Biochemist: The target is an HTH MarR-type domain-containing protein from Actinomycetes: MVTAGPGGGRATPLPQDAEPSTGLGSSLAYLLSRAERSVNRALAAALAAEDVSVEQWRILQALADGRGHSMGDLAEAALMPHPTLTKAVDRLVERAVVYRGHDPADRRKVAVFLAGRGSDLLGRLEAGIAEHHRAILAAYGPERTGRLMRDLELLVRALED

The starting design is a 73-residue minibinder: MPTFTDPADARRAFRDSVRRLAPSGRRFRLRIRLRRPGESEAQAFEFEFDPKRPPIVAFEAFHFAVAAFFASR

A model of the two together, with the target as the first chain:
Amino acid sequence: MVTAGPGGGRATPLPQDAEPSTGLGSSLAYLLSRAERSVNRALAAALAAEDVSVEQWRILQALADGRGHSMGDLAEAALMPHPTLTKAVDRLVERAVVYRGHDPADRRKVAVFLAGRGSDLLGRLEAGIAEHHRAILAAYGPERTGRLMRDLELLVRALED
Amino acid sequence: MPTFTDPADARRAFRDSVRRLAPSGRRFRLRIRLRRPGESEAQAFEFEFDPKRPPIVAFEAFHFAVAAFFASR
């Protein structure tokens, strides 16, 4: 809602169609959680063909650049606490899709690397992930989706400062 | 500069380029050209890879842009 401007004429601006926050459905945090749940449900379905969880996929994607990554870097990238990440990495090691080695920049640190079988697994998932992206674009629109992604990135940056 | 009419080929080339260049630890840019089948003109795209950011950010941005290009007419 806007009020009449100071010092100007007496025109009252019309209110925007936006409604004030009412109940749980209009909460920013609730809407983000619902959106994430909806997006991840479709993503999880695409990953299920290879028995890969969304969390495991985030780890694999973080390693897809061919570099070794520390557990700290992976925890941030996968959005996981360290103890949960350790268990997830252990399971991926058991599947021979990742392996632990030394950080090339600091041999005292452990780094995790994508194994050849992990790269092959990501390759097999690509068609389903591509279909997941196409479904979002079809439902929401390419331009609208791009604007949303940009705005979410800006929001995260603003809150992390 | 490679030109792609198939989104799977574009994704593979991007992944291969990142795996080749990212171990340097330096920021880099990848330029690709996409062309819809039946069109004579290609459109160039640039993607920046920043090793300080999670790689998923770059891969998802690229995958989304490719999907959007081929979905539009």

Where does it sit?

Structural biologist: Against target helices bearing Trp57, Gln61, Glu126, His133 and Leu137, and a loop around Asp65. All the structures and binding outcomes here are computed rather than measured.

Biochemist: Binder Pro55 rests against target Ala62, Asp65 and His69, while binder Glu60 touches target Trp57 and hydrogen-bonds to His133. Is P55R+E60Q a stronger binder?

Structural biologist: No, it is predicted to be much weaker. No reliable pose emerges, so contacts cannot tell us why.

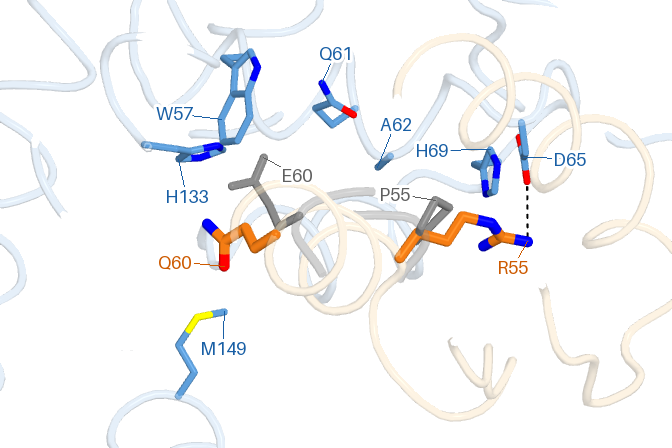
P55R+E60Q near target Trp57, Asp65 and His133, with old side chains gray, new ones orange and target residues blue. Only one of the repeated predictions is pictured each time, with dashes for its possible hydrogen bonds; the text follows the consensus of the predictions, so the two can differ.

Biochemist: Binder Ile56 lies on target Trp57, Arg58 and Gln61, and binder Ala68 grazes target Leu137 and Pro142. How does I56F+E60Q+A68Q affect affinity?

Structural biologist: Predicted affinity decreases. The placement is again too uncertain to interpret, and we keep the starting design.

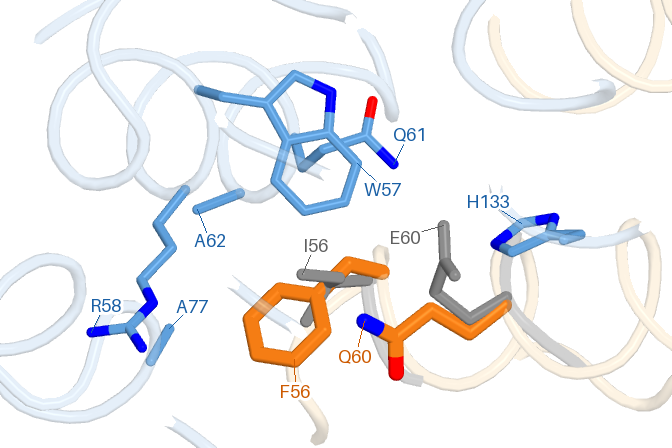
I56F+E60Q near target Trp57, Arg58 and His133.

Biochemist: Binder His63 touches target His133, and binder Ala71 has no steady partner. Would I56E+H63S+A71L improve our hit?

Structural biologist: Yes, a large predicted improvement, making this the working design. Leu71 reaches target Arg134 and Leu137, Ser63 stays against His133, and Glu56 only brushes the target. The binder's first helix also gains contacts with target Glu126 and Ala127. Leucine's added nonpolar packing may help, but no swap is isolated.

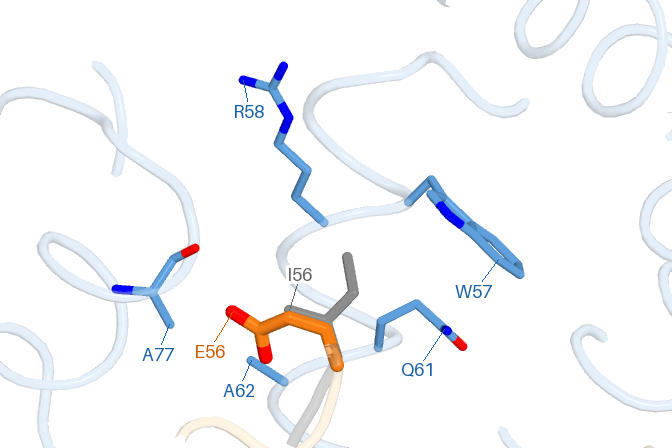
I56E near target Trp57, Gln61 and Ala77.

Biochemist: Binder Arg15 touches target Leu122 and forms a salt bridge with Glu126. Might R15Y+P55R+A68L bind more poorly?

Structural biologist: Yes, far poorer binding is expected, with no dependable pose. Tyrosine cannot preserve the salt bridge, which may contribute.

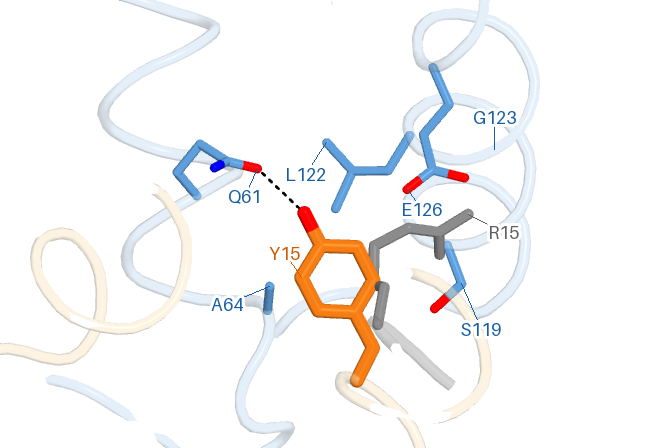
R15Y near target Leu122 and Glu126.

Biochemist: Binder Phe59 sits on target Ala64, and Ser63 on target His133. Does F59Y+S63T improve on the working design?

Structural biologist: No, predicted binding declines sharply. The swaps add only a hydroxyl and a methyl, which might mean space is tight, but there is no trustworthy structure to check.

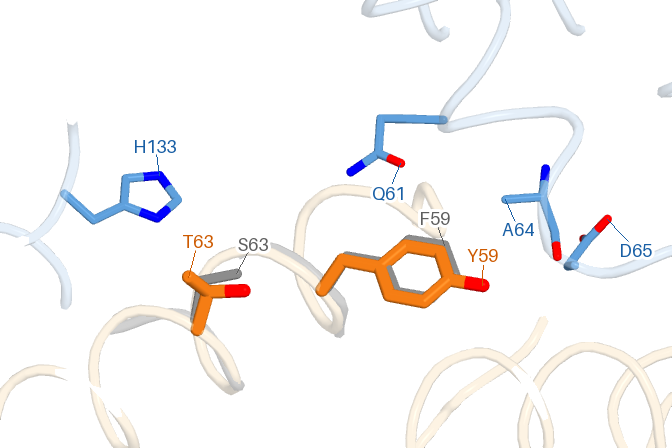
F59Y+S63T near target Ala64 and His133.

Biochemist: Binder Ala8 meets target Glu126 and Ala127, and binder Ala67 meets target His133 and Leu137. Is A8V+A67R stronger?

Structural biologist: No, it is modelled as much weaker and cannot be placed reliably. Larger side chains may keep these helices from approaching closely.

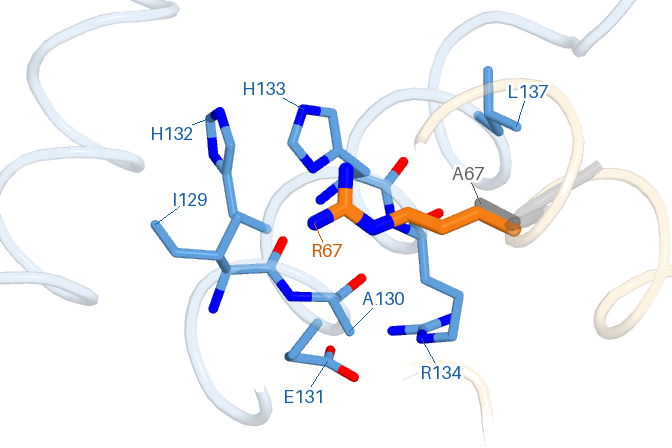
A67R laid onto the earlier design's pose, near target His133 and Leu137.

Biochemist: Pro51, in a binder loop, has a backbone hydrogen bond to target Arg67, and Leu71 lies against target Arg134 and Leu137. What does P51W+L71V do?

Structural biologist: Computed affinity falls steeply. Trp51 leans on Arg67 without the hydrogen bond, and Val71 only skims its patch. Replacing the rigid proline may disturb the loop, though the two effects cannot be separated.

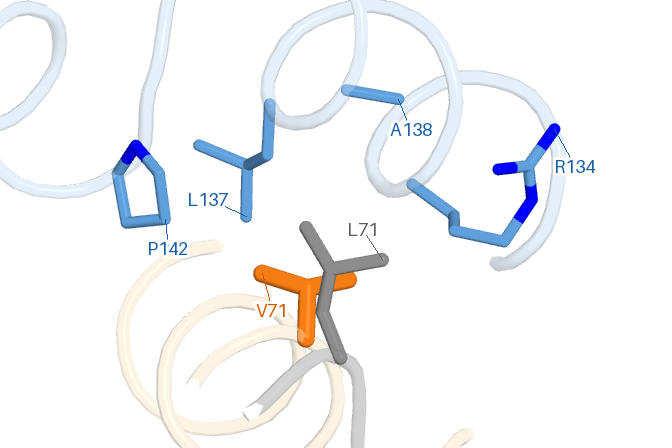
L71V near target Arg134, Leu137 and Pro142.

Biochemist: Binder Arg19 touches target Asp65 and hydrogen-bonds to Ser119, along the same helix as Ala8 and Arg15. Would A8K+R15V+R19V be an improvement?

Structural biologist: No, a major predicted setback. Val19 touches target Gly66, but Lys8 and Val15 make only glancing contact. Losing the arginines' salt bridge and hydrogen bond is a plausible cause.

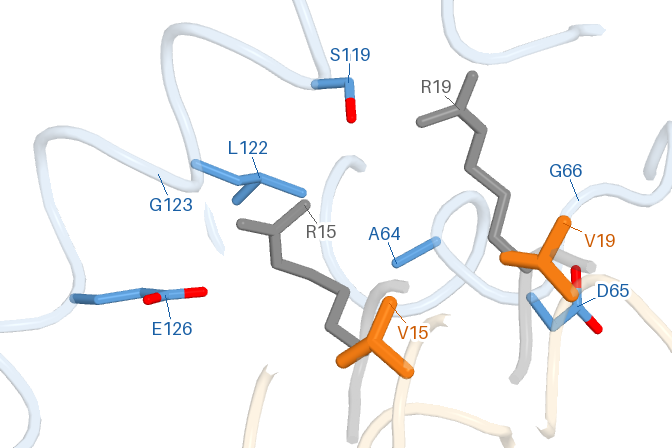
R15V+R19V near target Asp65, Ser119 and Glu126.

Biochemist: Binder Arg11 pairs with target Glu126 and touches Ile129 and Ala130, while Glu60 still hydrogen-bonds to target His133. Might R11S+E60M bind more poorly?

Structural biologist: No, it is expected to bind better, and becomes the working design. Ser11 still touches Glu126, and Met60 settles against target Trp57. Methionine may suit that aromatic ring better than a carboxylate does, though either swap could be responsible.

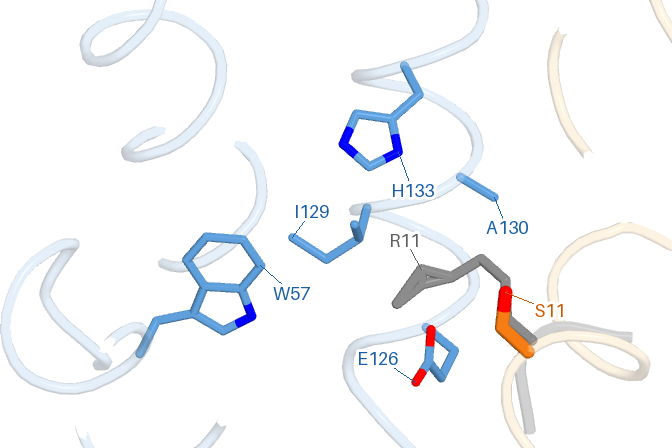
R11S near target Glu126, Ile129 and Ala130.

Biochemist: Binder Glu56, next to Pro55, now contacts target Gln61, Ala62 and Ala77. Does P55L+E56W+M60V improve binding?

Structural biologist: No, predicted binding is far worse, with no convincing pose. Extra bulk at the start of the binder's second helix may be hard to accommodate.

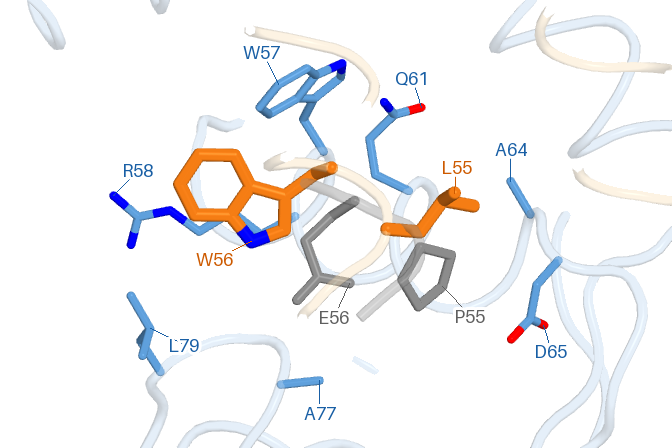
P55L+E56W near target Gln61, Asp65 and Ala77.

Biochemist: Binder Arg15 retains its salt bridge, Val18 touches target Asp65, and Phe59 covers target Gln61 and Ala64. Is R15Y+V18R+F59W stronger?

Structural biologist: No, much weaker in the prediction. The placement is uncertain, so crowding and loss of the charge pair are only guesses.

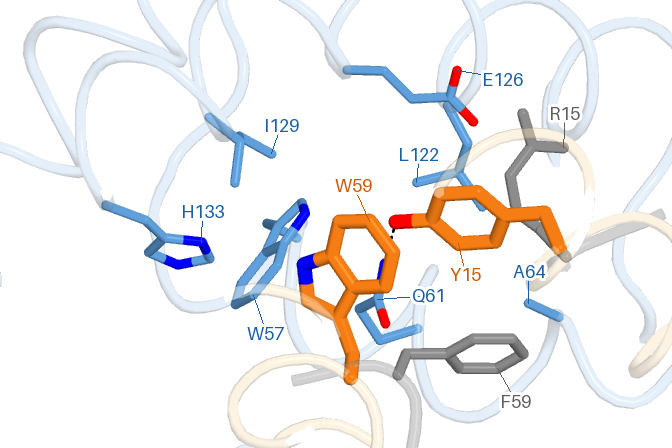
R15Y+F59W near target Gln61, Ala64 and Glu126.

Biochemist: Binder Met1 and Ile32 have no steady target contacts, and Ser63 now hydrogen-bonds to target His133. What is the effect of M1D+I32Q+S63Q?

Structural biologist: Predicted affinity increases, and all three swaps enter the working design. Gln63 hydrogen-bonds to target Gln61 and Glu126 and touches Ile129, while binder Arg15 gains a hydrogen bond to Gln61. Glutamine reaches farther than serine, and its amide both donates and accepts hydrogen bonds. That may explain the gain, although Asp1 and Gln32, still off the interface, could act indirectly.

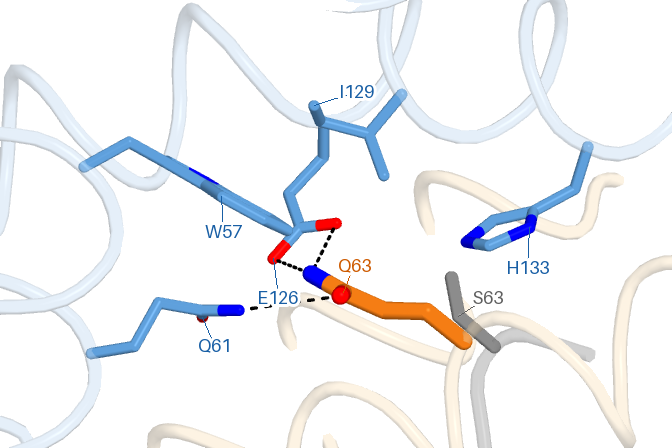
S63Q near target Gln61, Glu126 and Ile129.

Biochemist: On either side of Gln63, binder Met60 touches target Trp57, and Leu71 touches target Leu137 and Pro142. Would M60Q+Q63D+L71A improve our hit?

Structural biologist: No, a predicted setback. Gln60 still meets Trp57 and Ala71 meets Leu137, but Asp63 loses glutamine's hydrogen bonds and puts a negative charge near target Glu126. Repulsion probably contributes.

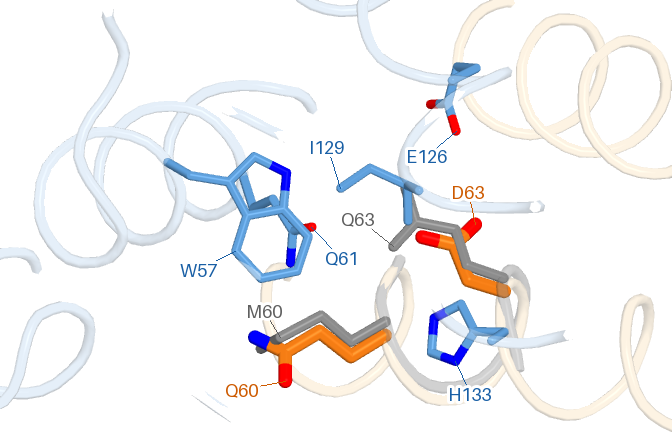
M60Q+Q63D near target Trp57, Glu126 and His133.

Biochemist: Starting from those same Met60 and Leu71 contacts, might M60T+L71V bind more poorly?

Structural biologist: No, similar binding is expected, and the working design stays. Thr60 hydrogen-bonds to target Gln61, and Val71 contacts target Arg134 and Leu137, perhaps making up for what is lost. Valine is tolerated here, which casts suspicion on P51W in the earlier mutant, though the background differs.

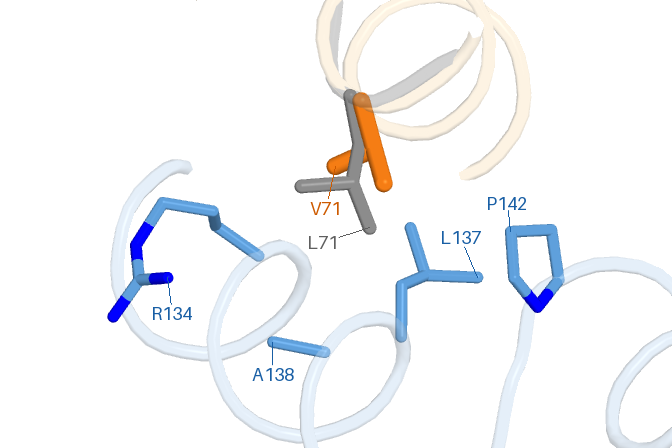
L71V near target Arg134, Leu137 and Ala138.

Biochemist: Binder Ser11 touches target Glu126, Glu56 lies against target Gln61, Ala62 and Ala77, and Gln63 bridges Gln61 and Glu126. Does S11G+E56I+Q63F improve binding?

Structural biologist: No, computed binding drops greatly. Gly11 hardly reaches Glu126, and Ile56 has no steady partner. Phe63 fits against target Glu126, Ile129 and His133 but cannot replace the amide's hydrogen bonds, suggesting that bulk alone is insufficient there.

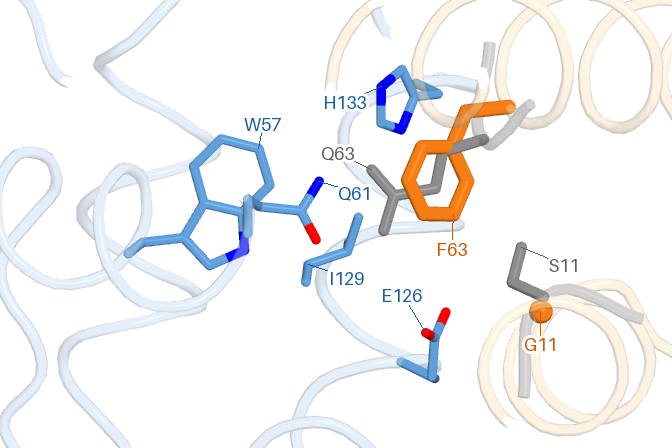
S11G+Q63F near target Gln61, Glu126 and Ile129.

Biochemist: Binder Pro51 still bonds to target Arg67, Pro55 nestles among target Ala62, Asp65 and His69, and Met60 meets target Trp57. Is P51K+P55Y+M60S stronger?

Structural biologist: No, it is predicted to be far weaker. Lys51 loses the backbone hydrogen bond, Tyr55 shifts onto target Gln61, Ala64 and Asp65, and Ser60 leaves Trp57. The prolines may hold this corner of the binder in a shape that matches the target loop.

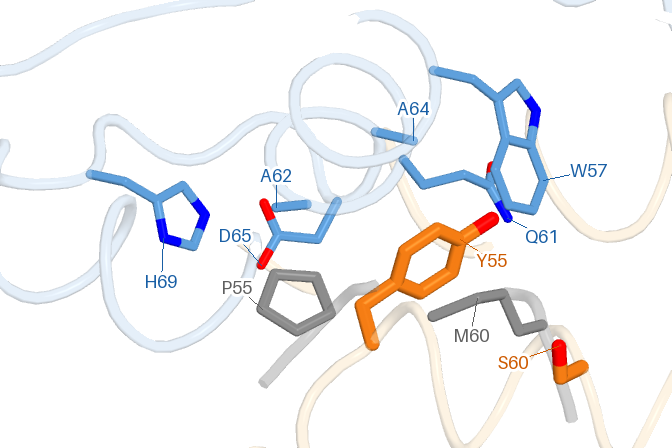
P55Y+M60S near target Trp57, Asp65 and His69.

Biochemist: Which design comes out best overall?

Structural biologist: The one carrying M1D+R11S+I32Q+I56E+E60M+H63Q+A71L. It is predicted to bind far better than the start, with a confidently modelled interface: DPTFTDPADASRAFRDSVRRLAPSGRRFRLRQRLRRPGESEAQAFEFEFDPKRPPEVAFMAFQFAVAAFFLSR

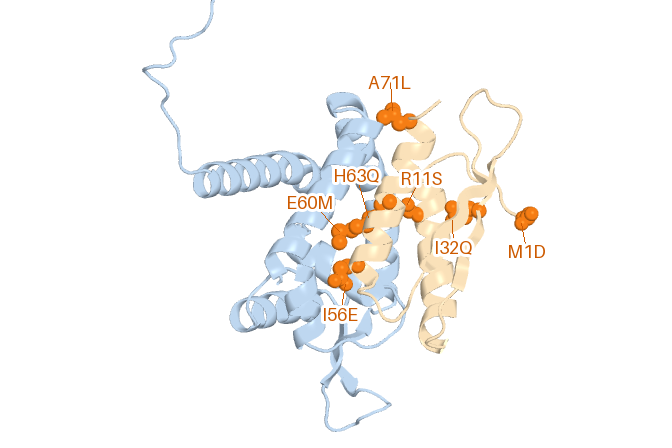
The final complex, with the target pale blue, the binder pale orange and side chains that differ from the start as orange spheres.

Biochemist: So what does this target want from a binder?

Structural biologist: The predictions favor a polar center, with binder Arg15 and Gln63 both engaging target Gln61 and Glu126. Around it they favor nonpolar packing: Phe59 on target Ala64, Met60 on target Trp57, Phe64 on target Leu137 and Met149, and Leu71 on target Leu137 and Pro142. Binder positions 60 and 71 have some latitude, accepting threonine and valine together. The predictions also favor keeping binder Pro51 and Pro55 against the target loop, and small alanines at 8 and 67.

They disfavor mutants that remove Arg15 or either proline, enlarge Phe59, or put aspartate or phenylalanine at 63. Every mutant combines swaps, so each preference at a single position remains an inference.